# Editing an antibody Fv against a DUF2190 family protein

Target, a DUF2190 family protein from a Candidatus Woesearchaeota archaeon: MAIITSYPVVQPEKGDYLIGSKIDNTGGQVNPTKNFTVESVVNVVFSGLPKYQDNAAALAGGLAVGQQYQTNGLGAAPLNVAGIVMIVQ

Starting Fv, with heavy (HC) and light (LC) chains each numbered sequentially: VH: QVQLKQSDAELVKPGASVKISCKASGYTSSTAVDHWVKQKPEQGLDWIGYILLEDGITKYNEKFKDKVTLTADKSSSTASMHLNSLTSEDSAVYFCKRQIQGLQYWGQGTTLTVSS VL: DILMTQSHKFMSTSVGDRVSITCKASQDVQYMVAWYQQKPGRSPKVLIYSASNRYTGVPDRFTGSGSGTDFTLTISNVQSEDLTDYFCQQTFDSPQTFGVGTKLELK

Backbone model:
């Protein structure tokens, strides 16, 4: 395994790969090391941002103060637009 | 160590009202949400609603809206559920669940028996 | 209201087995599902939050998976103390509905 700090720091592009382990929950792990595209990692992160109507709903949904969510469009104005990134207060 | 204590079991008559309390200890000032859950024997869990202790914001399951009122006292870390116009359908175990900074704590449950 | 369906009310198993309990949401709930264990006469105990995150102190034989509408709690190497009730709950939207539960029994 190479020491990661020995590589130059560069700006990634969508099609670049990150190397990692793919977890298999069926019990067998053969050759878990896989490449992930930068785009695929970003899509997982973005699709994973929880959706809540407002701060109270986010707290009640299990988020802690300081965690992030996006609005689902069902809140009162001005939070009646989906996709607004919010920080739980 | 956070601990939740619910009020003792109640035996009441139809038409009465009851207050079930849930007091937390072992945590300091933080945003907390108190949820209430109903469980009848051999049935699933029904989510009743929540109250935010900081500012008293509530949300109710529509099926309990006319039955339940949630209140909170931030200074004593106590949430309470008031049940009105009791019938035999209200006989159940009621749990409070307190969320504190993303962690969950459950009360021991309060058995309510409505019997004539 | 979001319906959480646990298709099996009862499941038979043996100590040492692997068992999977399923839960289906009536609409997309992202990963906002929790799994609970409940022993008779006791409060629910959270096992899994956010579909796949094991709660503090929960043995690693308990594994949660899924997102969207299909969720699974898997218990590997079932122990005798695991023969009890399991519930899923969505925390995506109010009312934060529960599945009806699955009782794990000795075969």
């Amino acid at each position: 395994m190479a020491i990661i700090t020995s590589y130059p720091v560069v700006q990634p592009e969508k099609g670049d790969y990150l190397i990692g382990s793919k977890i298999d929950n069926t019990g067998g792990q053969v050759n878990p090391t896989k490449n992930f595209t930068v785009e695929s990692v970003v899509n997982v992160v973005f699709s994973g941002l929880p959706k809540y109507q407002d701060n109270a709903a986010a707290l009640a949904g299990g988020l802690a103060v300081g965690q992030q969510y996006q609005t689902n469009g069902l809140g009162a104005a001005p939070l009646n637009v989906a996709g607004i990134v919010m920080i739980v207060q | 160590q956070v601990q939740l204590k619910q009020s003792d079991a109640e035996l009441v008559k139809p038409g009465a009202s009851v207050k079930i309390s849930c007091k937390a200890s072992g945590y300091t000032s933080s945003t907390a949400v108190d949820h209430w859950v109903k469980q009848k024997p051999e049935q699933g869990l029904d989510w009743i609603g929540y109250i935010l202790l900081e500012d008293g914001i509530t949300k109710y399951n529509e099926k309990f809206k006319d039955k339940v009122t949630l209140t909170a006292d931030k200074s004593s870390s106590t949430a309470s559920m008031h049940l009105n116009s009791l019938t035999s359908e209200d006989s159940a175990v009621y749990f409070c669940k307190r969320q504190i900074q993303g962690l969950q704590y459950w009360g021991q449950g309060t058995t309510l028996t409505v019997s004539s | 209201d979001i319906l959480m369906t646990q298709s099996h009310k009862f499941m038979s198993t043996s100590v040492g087995d692997r068992v999977s309990i399923t839960c289906k949401a009536s609409q997309d709930v992202q990963y906002m599902v929790a799994w609970y264990q409940q022993k008779p006469g006791r409060s629910p105990k959270v096992l899994i939050y956010s579909a796949s995150n094991r709660y503090t102190g929960v043995p690693d034989r308990f594994t949660g998976s899924g997102s969207g509408t299909d969720f699974t709690l898997t218990i590997s190497n079932v122990q005798s103390e695991d023969l009890t009730d399991y519930f899923c709950q969505q925390t995506f939207d109010s009312p934060q509905t529960f599945g009806v539960g699955t009782k794990l029994e000795l075969k």

Every structure and outcome described here is a computational prediction, not a measurement.

## 1. HC Y50H

With HC Y50H, in CDR-H2, the variant ranks far lower than the starting design, which remains the template. HC Tyr50 rests against Ala60 in a target helix, whereas the histidine variant has no reliable binding pose. The smaller, more polar ring probably makes a poorer cover for the alanine's methyl group.

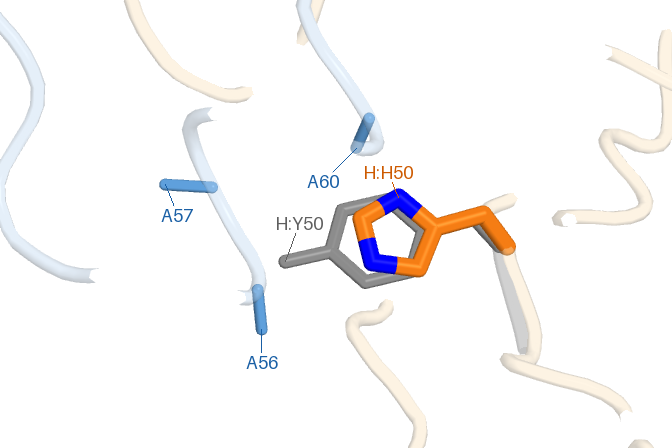
HC Y50H overlaid on the template's pose near target Ala56, Ala57 and Ala60, with the old side chain gray, the new one orange and the target blue. In every panel, a dashed line is a polar contact in that particular model; some don't hold up in repeat predictions, and the text doesn't count them.

## 2. HC Q99E and LC Y31F

Pairing HC Q99E in CDR-H3 with LC Y31F in CDR-L1 has a strongly negative predicted effect, and neither edit is kept. In the template, HC Gln99 hydrogen-bonds to the backbone of target Leu59, while LC Tyr31 has no consistent contact. The variant cannot be placed with confidence. Glutamate trades an amide that can donate a hydrogen bond for a negative charge, a plausible cause, though the two edits are not separated.

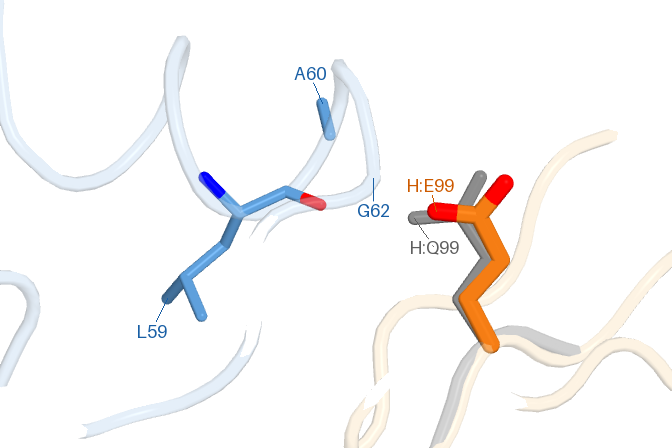
HC Q99E overlaid on the template's pose, beside target Leu59, Ala60 and Gly62.

## 3. LC Y31G and LC Q96E

The modelled interface deteriorates sharply with LC Y31G and LC Q96E, so the template stands. LC Gln96, in CDR-L3, hydrogen-bonds to the backbone of target Ala60, and no dependable pose survives the edits. If its partner is the backbone carbonyl, glutamate would face that oxygen with no hydrogen to offer. Glycine at LC 31 could also loosen CDR-L1.

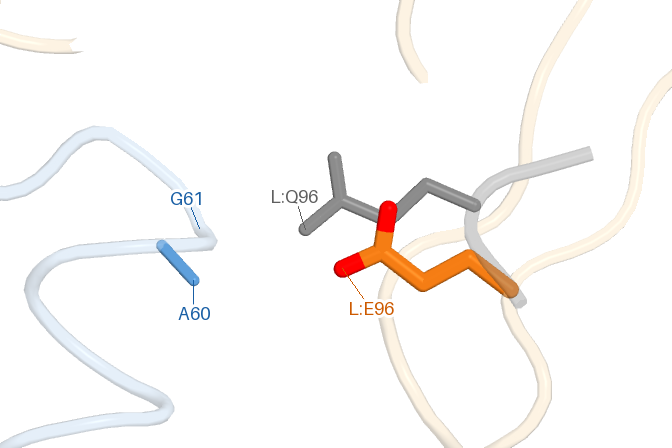
LC Q96E with target Ala60 and Gly61.

## 4. LC Y31F and LC F92Q

LC Y31F combined with LC F92Q ranks higher and becomes the template. LC Phe31 now lies against target Pro50, an aromatic–proline pairing that is often favorable. In CDR-L3, LC Gln92 only grazes target Lys51 and Tyr52, as the phenylalanine did. The contact with Pro50 may help, but neither edit can be credited alone. Since Y31F is tolerated here, HC Q99E becomes the likelier problem in variant 2.

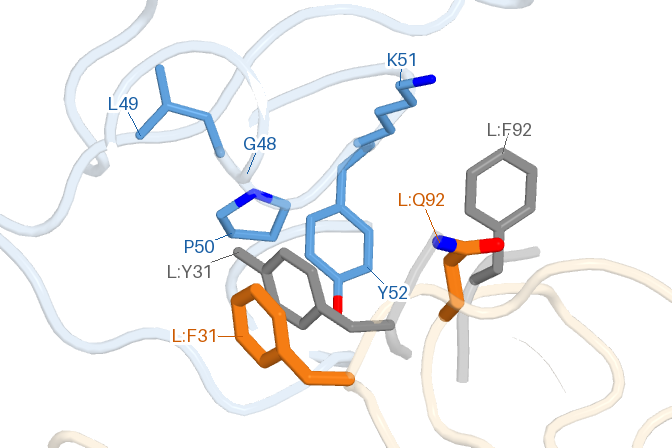
LC Y31F and LC F92Q along the target stretch from Gly48 to Tyr52.

## 5. HC Y50V

The predicted effect of HC Y50V is strongly negative, and the edit is dropped. Where HC Tyr50 meets target Ala60, the valine variant yields no trustworthy pose. Valine is nonpolar but short and branched, which suggests that this site needs reach and shape as well as hydrophobicity.

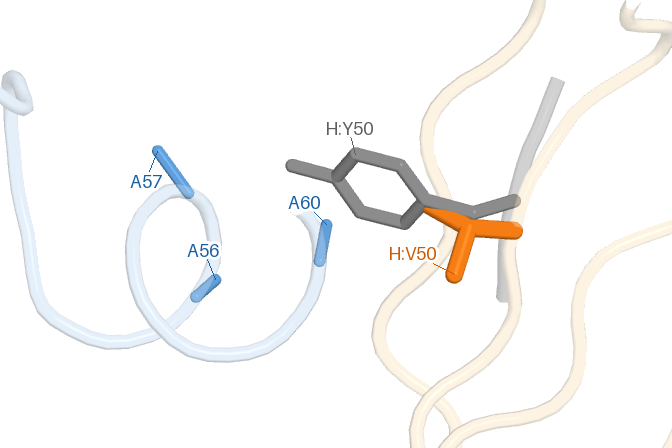
HC Y50V with target Ala56, Ala57 and Ala60.

## 6. HC T31L

HC T31L, in CDR-H1, improves the modelled interface and is carried forward. The local contacts do not explain why: HC Thr31 sits against target Leu59 and Val65, while the leucine only brushes those residues and Gln89.

The gains appear on the light chain. LC Met32 exchanges target Tyr52 for Leu63, and LC Gln92 takes over from LC Gln30 in lying against target Lys51 and hydrogen-bonding to its backbone. The larger side chain may shift how the whole Fv sits.

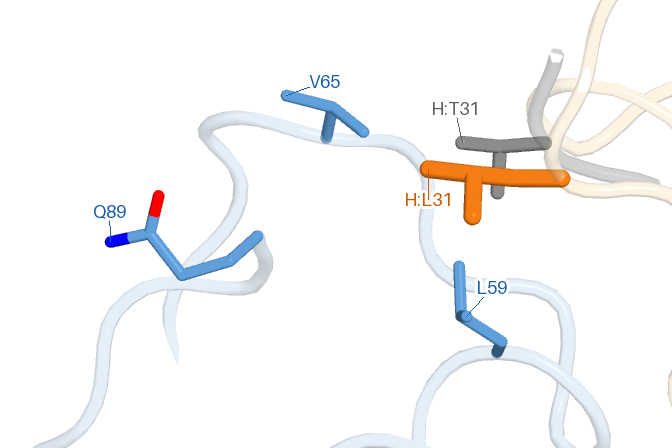
HC T31L with target Leu59, Val65 and Gln89.

## 7. LC Q92S

LC Q92S ranks far lower, and the template keeps its glutamine. LC Ser92 merely skims target Lys51 and Tyr52, giving up both the packing on Lys51 and the hydrogen bond to its backbone. LC Gln30 regains its own bond to that backbone, and LC Met32 loses target Leu63. Serine seems too short to support the arrangement that arose in variant 6.

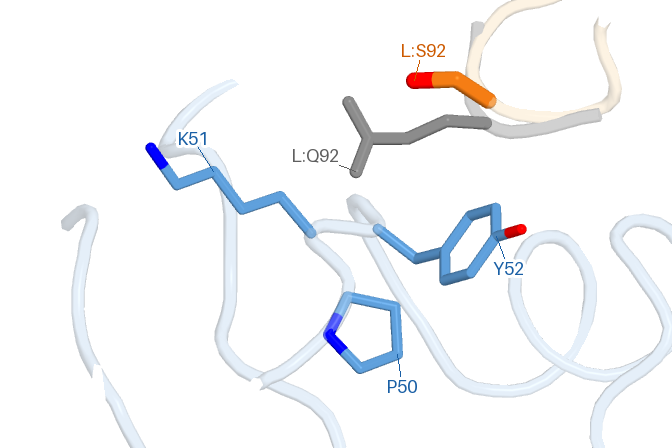
LC Q92S with target Pro50, Lys51 and Tyr52.

## 8. HC Y50G and HC L52Y

Two CDR-H2 edits, HC Y50G and HC L52Y, make the modelled interface deteriorate severely and are discarded. In the template, HC Tyr50 and Leu52 cover target Ala60 and Ala56, one helical turn apart. The variant's placement is uncertain. Glycine probably leaves a gap that a ring two positions along cannot fill, and that ring may itself crowd Ala56.

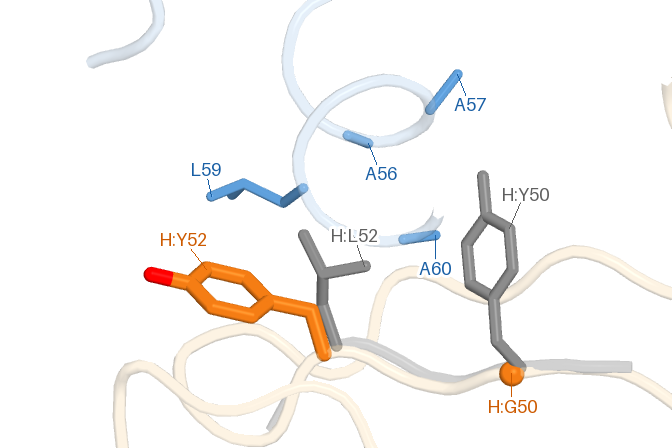
HC Y50G and HC L52Y overlaid on the template's pose, near target Ala56, Ala57, Leu59 and Ala60.

## 9. HC I57F

For HC I57F, also in CDR-H2, the predicted effect is negative, leaving the template unchanged. Isoleucine and phenylalanine both contact target Ala56, so the difference shows up elsewhere. LC Gln92 loses its hold on target Lys51, LC Met32 leaves Leu63, and LC Gln30 again bonds to the Lys51 backbone. This resembles variant 7, and the bulkier ring may nudge the Fv toward its earlier seating.

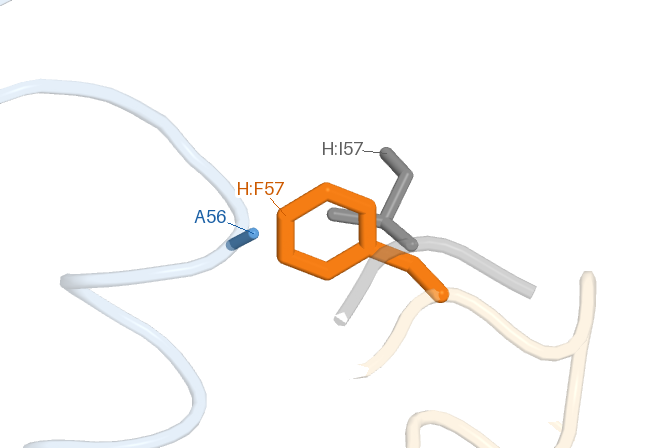
HC I57F with target Ala56.

## 10. HC Y50T and HC Q99L

The variant carrying HC Y50T and HC Q99L ranks far lower and is set aside. In the current template, HC Tyr50 contacts target Ala60 and HC Gln99 lies against Gly62, but the edited Fv finds no convincing pose. Threonine shares valine's short reach, and leucine offers no polar group to the exposed backbone around a glycine. Either could be responsible.

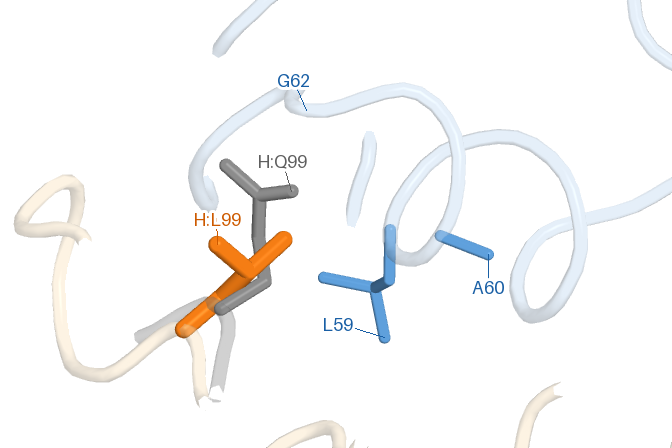
HC Q99L overlaid on the template's pose, beside target Leu59, Ala60 and Gly62.

## 11. LC Q30S

With LC Q30S, in CDR-L1, the predicted effect is positive, and this variant is the new template. LC Gln30 had been left touching only target Pro50. Serine keeps that contact and adds a hydrogen bond to the backbone of target Gly48. A short hydroxyl side chain appears well suited to this nearby backbone, and it has less flexibility to lose on binding.

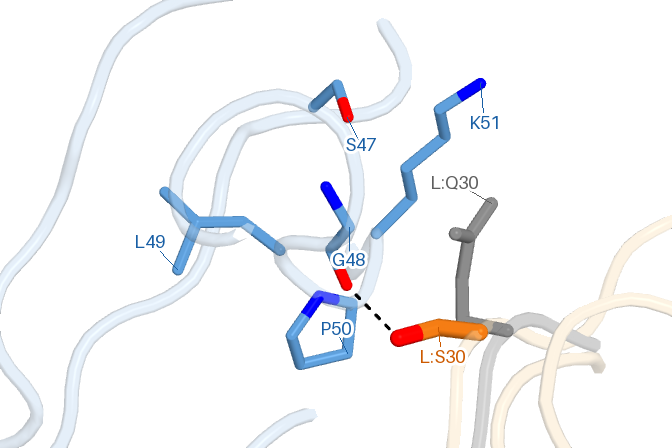
LC Q30S along the target stretch from Ser47 to Lys51.

## 12. HC L31F and HC L52D

HC L31F together with HC L52D has a large negative predicted effect, so both leucines stay. In the template, HC Leu31 lightly touches target Leu59, Val65 and Gln89, and HC Leu52 covers Ala56. No credible pose emerges for the variant. Aspartate would put a charge against a methyl group, which is likely costly, though the added bulk at HC 31 may contribute.

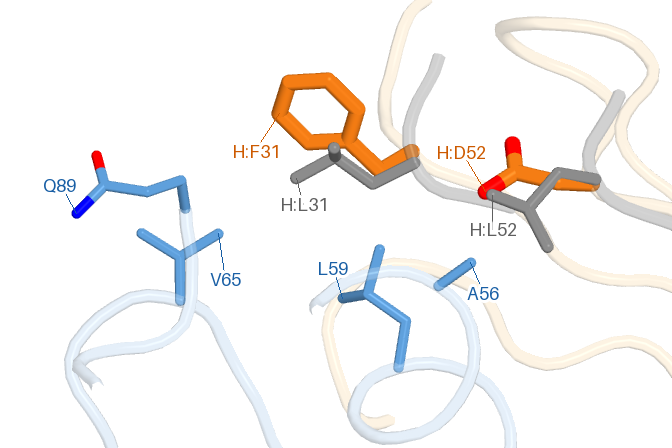
HC L31F and HC L52D overlaid on the template's pose, with target Ala56, Leu59, Val65 and Gln89.

## 13. LC F31V and LC T91D

Under LC F31V and LC T91D the modelled interface deteriorates greatly, and the template is retained. LC Phe31 contacts target Pro50. LC Thr91, in CDR-L3, lies against target Gly61 and hydrogen-bonds to its backbone, while its own backbone bonds to target Tyr52. The variant has no well-defined pose. A carboxylate may be hard to accommodate so close to Gly61, and valine also removes the ring from Pro50.

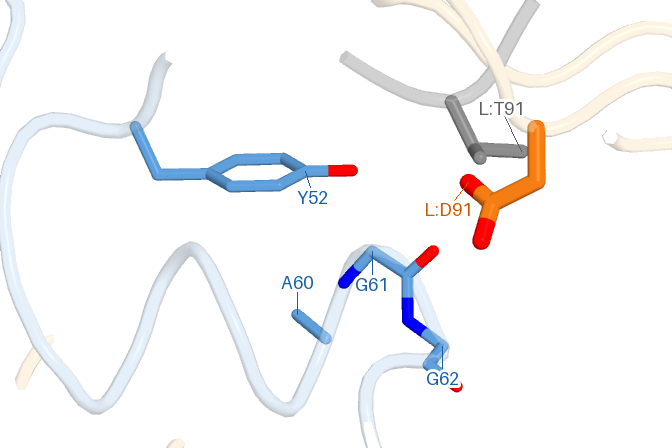
LC T91D with target Tyr52, Ala60, Gly61 and Gly62.

## 14. HC Y50K and LC T91W

Combining HC Y50K with LC T91W gives a variant that ranks far lower and goes no further. The edits replace the partners of target Ala60 and Gly61 at once, and the Fv can no longer be positioned reliably. Lysine brings a charge to a nonpolar contact, while tryptophan lacks threonine's hydroxyl and is probably too large for its space. Their separate costs are unknown.

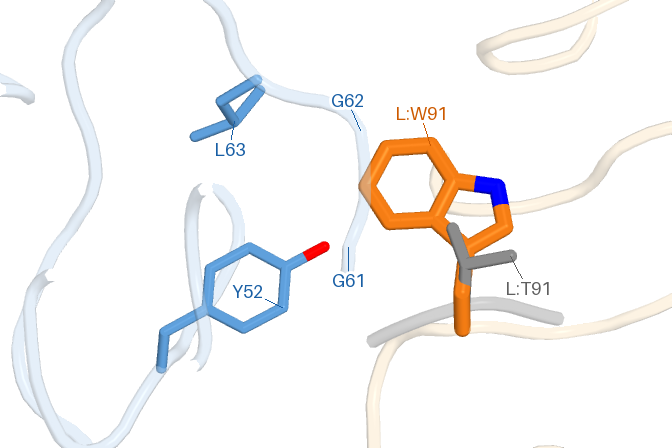
LC T91W overlaid on the template's pose, among target Tyr52, Gly61, Gly62 and Leu63.

## 15. HC V33Q

The predicted effect of HC V33Q, in CDR-H1, is heavily negative, so valine remains. HC Val33 nestles against target Leu59 and Ala60, whereas the glutamine variant lacks a dependable pose. This lone edit suggests a snug, nonpolar site with little room for a longer side chain or an amide.

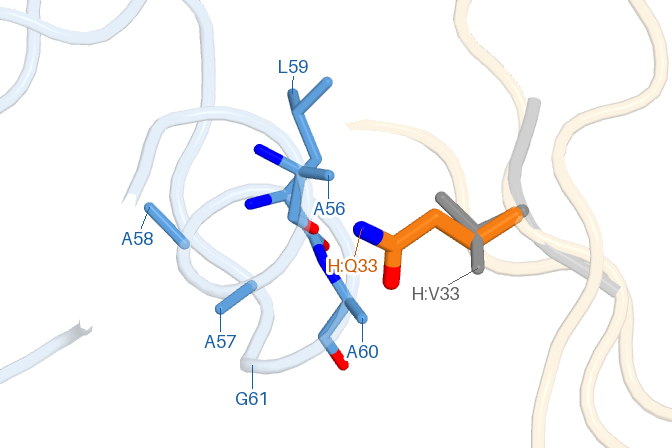
HC V33Q overlaid on the template's pose, along target Ala56 to Gly61.

## 16. HC Y50R

HC Y50R ranks far lower than the template and is not adopted. The contact between HC Tyr50 and target Ala60 gives way to an unresolved pose. Arginine has length and a flat end group, but it is flexible and charged, and this alanine-rich helix has no acidic side chain to pair with it. Reach alone appears insufficient.

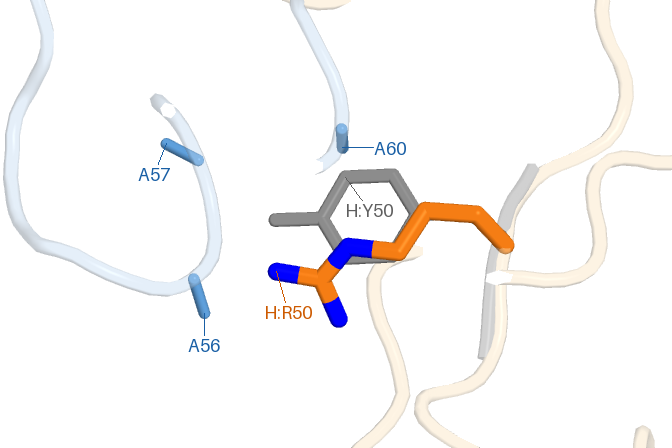
HC Y50R overlaid on the template's pose, near target Ala56, Ala57 and Ala60.

## 17. HC Q101N and LC F31Y

The modelled interface improves with HC Q101N and LC F31Y, and both enter the template. In CDR-H3, HC Asn101 keeps the glutamine's contact with target Ala64 and its hydrogen bond to the Val65 backbone, but no longer packs against Val65. LC Tyr31, the original residue, meets target Pro50 just as phenylalanine does, so either ring can serve.

Elsewhere, HC Leu31 settles onto target Leu59, and HC Gln99 re-establishes a contact with Gly62 that had lapsed. The shorter amide may draw the heavy chain closer, although the edits are not tested apart.

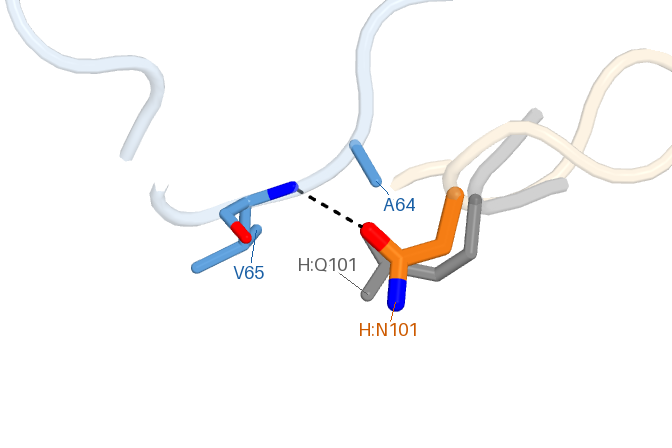
HC Q101N with target Ala64 and Val65.

## 18. HC Y50L and LC M32P

With HC Y50L and LC M32P the variant ranks lower, and the template holds. A pose is retained, but HC Leu50 hardly reaches target Ala60, and HC Ile57 loses Ala56. In CDR-L1, LC Pro32 keeps methionine's contact with target Pro50 but not with Leu63. Both replacements are nonpolar yet shorter, so thinner packing is a likely explanation, with neither edit isolated.

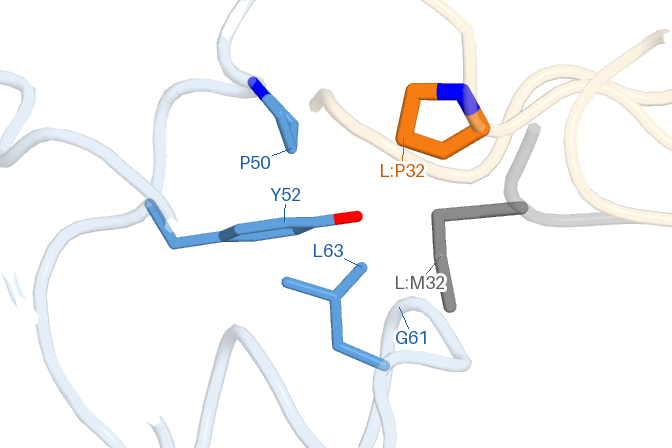
LC M32P with target Pro50, Tyr52, Gly61 and Leu63.

## The final design and what the target favors

Variant 17 is the best design overall. It differs from the start by HC T31L, HC Q101N, LC Q30S and LC F92Q and ranks far higher, though its interface is predicted with only moderate confidence.

Final sequences: VH: QVQLKQSDAELVKPGASVKISCKASGYTSSLAVDHWVKQKPEQGLDWIGYILLEDGITKYNEKFKDKVTLTADKSSSTASMHLNSLTSEDSAVYFCKRQINGLQYWGQGTTLTVSS VL: DILMTQSHKFMSTSVGDRVSITCKASQDVSYMVAWYQQKPGRSPKVLIYSASNRYTGVPDRFTGSGSGTDFTLTISNVQSEDLTDYFCQQTQDSPQTFGVGTKLELK

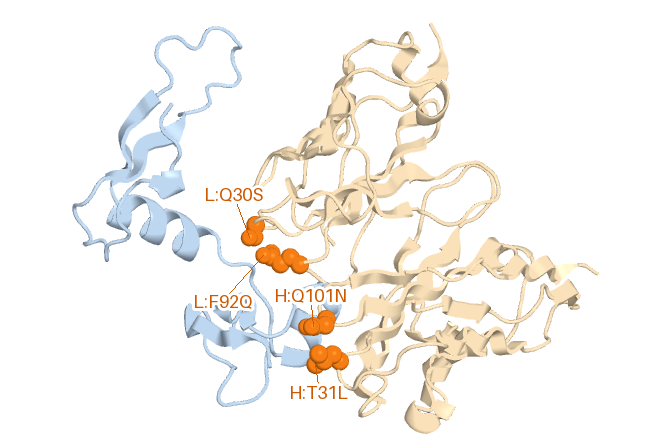
The final complex, with the target pale blue, the binder pale orange and the side chains that differ from the start as orange spheres.

The predictions favor close, mostly nonpolar cover for the target helix bearing Ala56, Leu59 and Ala60. That means tyrosine at HC 50, where every variant with a replacement ranks lower, compact valine at HC 33, and aliphatic residues at HC 31, 52 and 57. On the target's loops, they favor an aromatic ring at LC 31 against Pro50 and the long methionine at LC 32, spanning Pro50 and Leu63.

The side-chain hydrogen bonds go to the target's backbone and favor uncharged polar residues of matching length. LC Ser30 reaches Gly48, LC Gln92 reaches Lys51, LC Thr91 reaches Gly61, and HC Asn101 reaches Val65. HC His35, which is never edited, and LC Gln96 both bond to Ala60, while HC Gln99 lies against Gly62.

The predictions argue against replacing HC Tyr50, putting a longer polar residue at HC 33, enlarging HC 57 to a ring or shortening LC 92 to serine. They also disfavor new charges around the target's Ala56–Gly62 stretch, although most of that evidence comes from paired edits.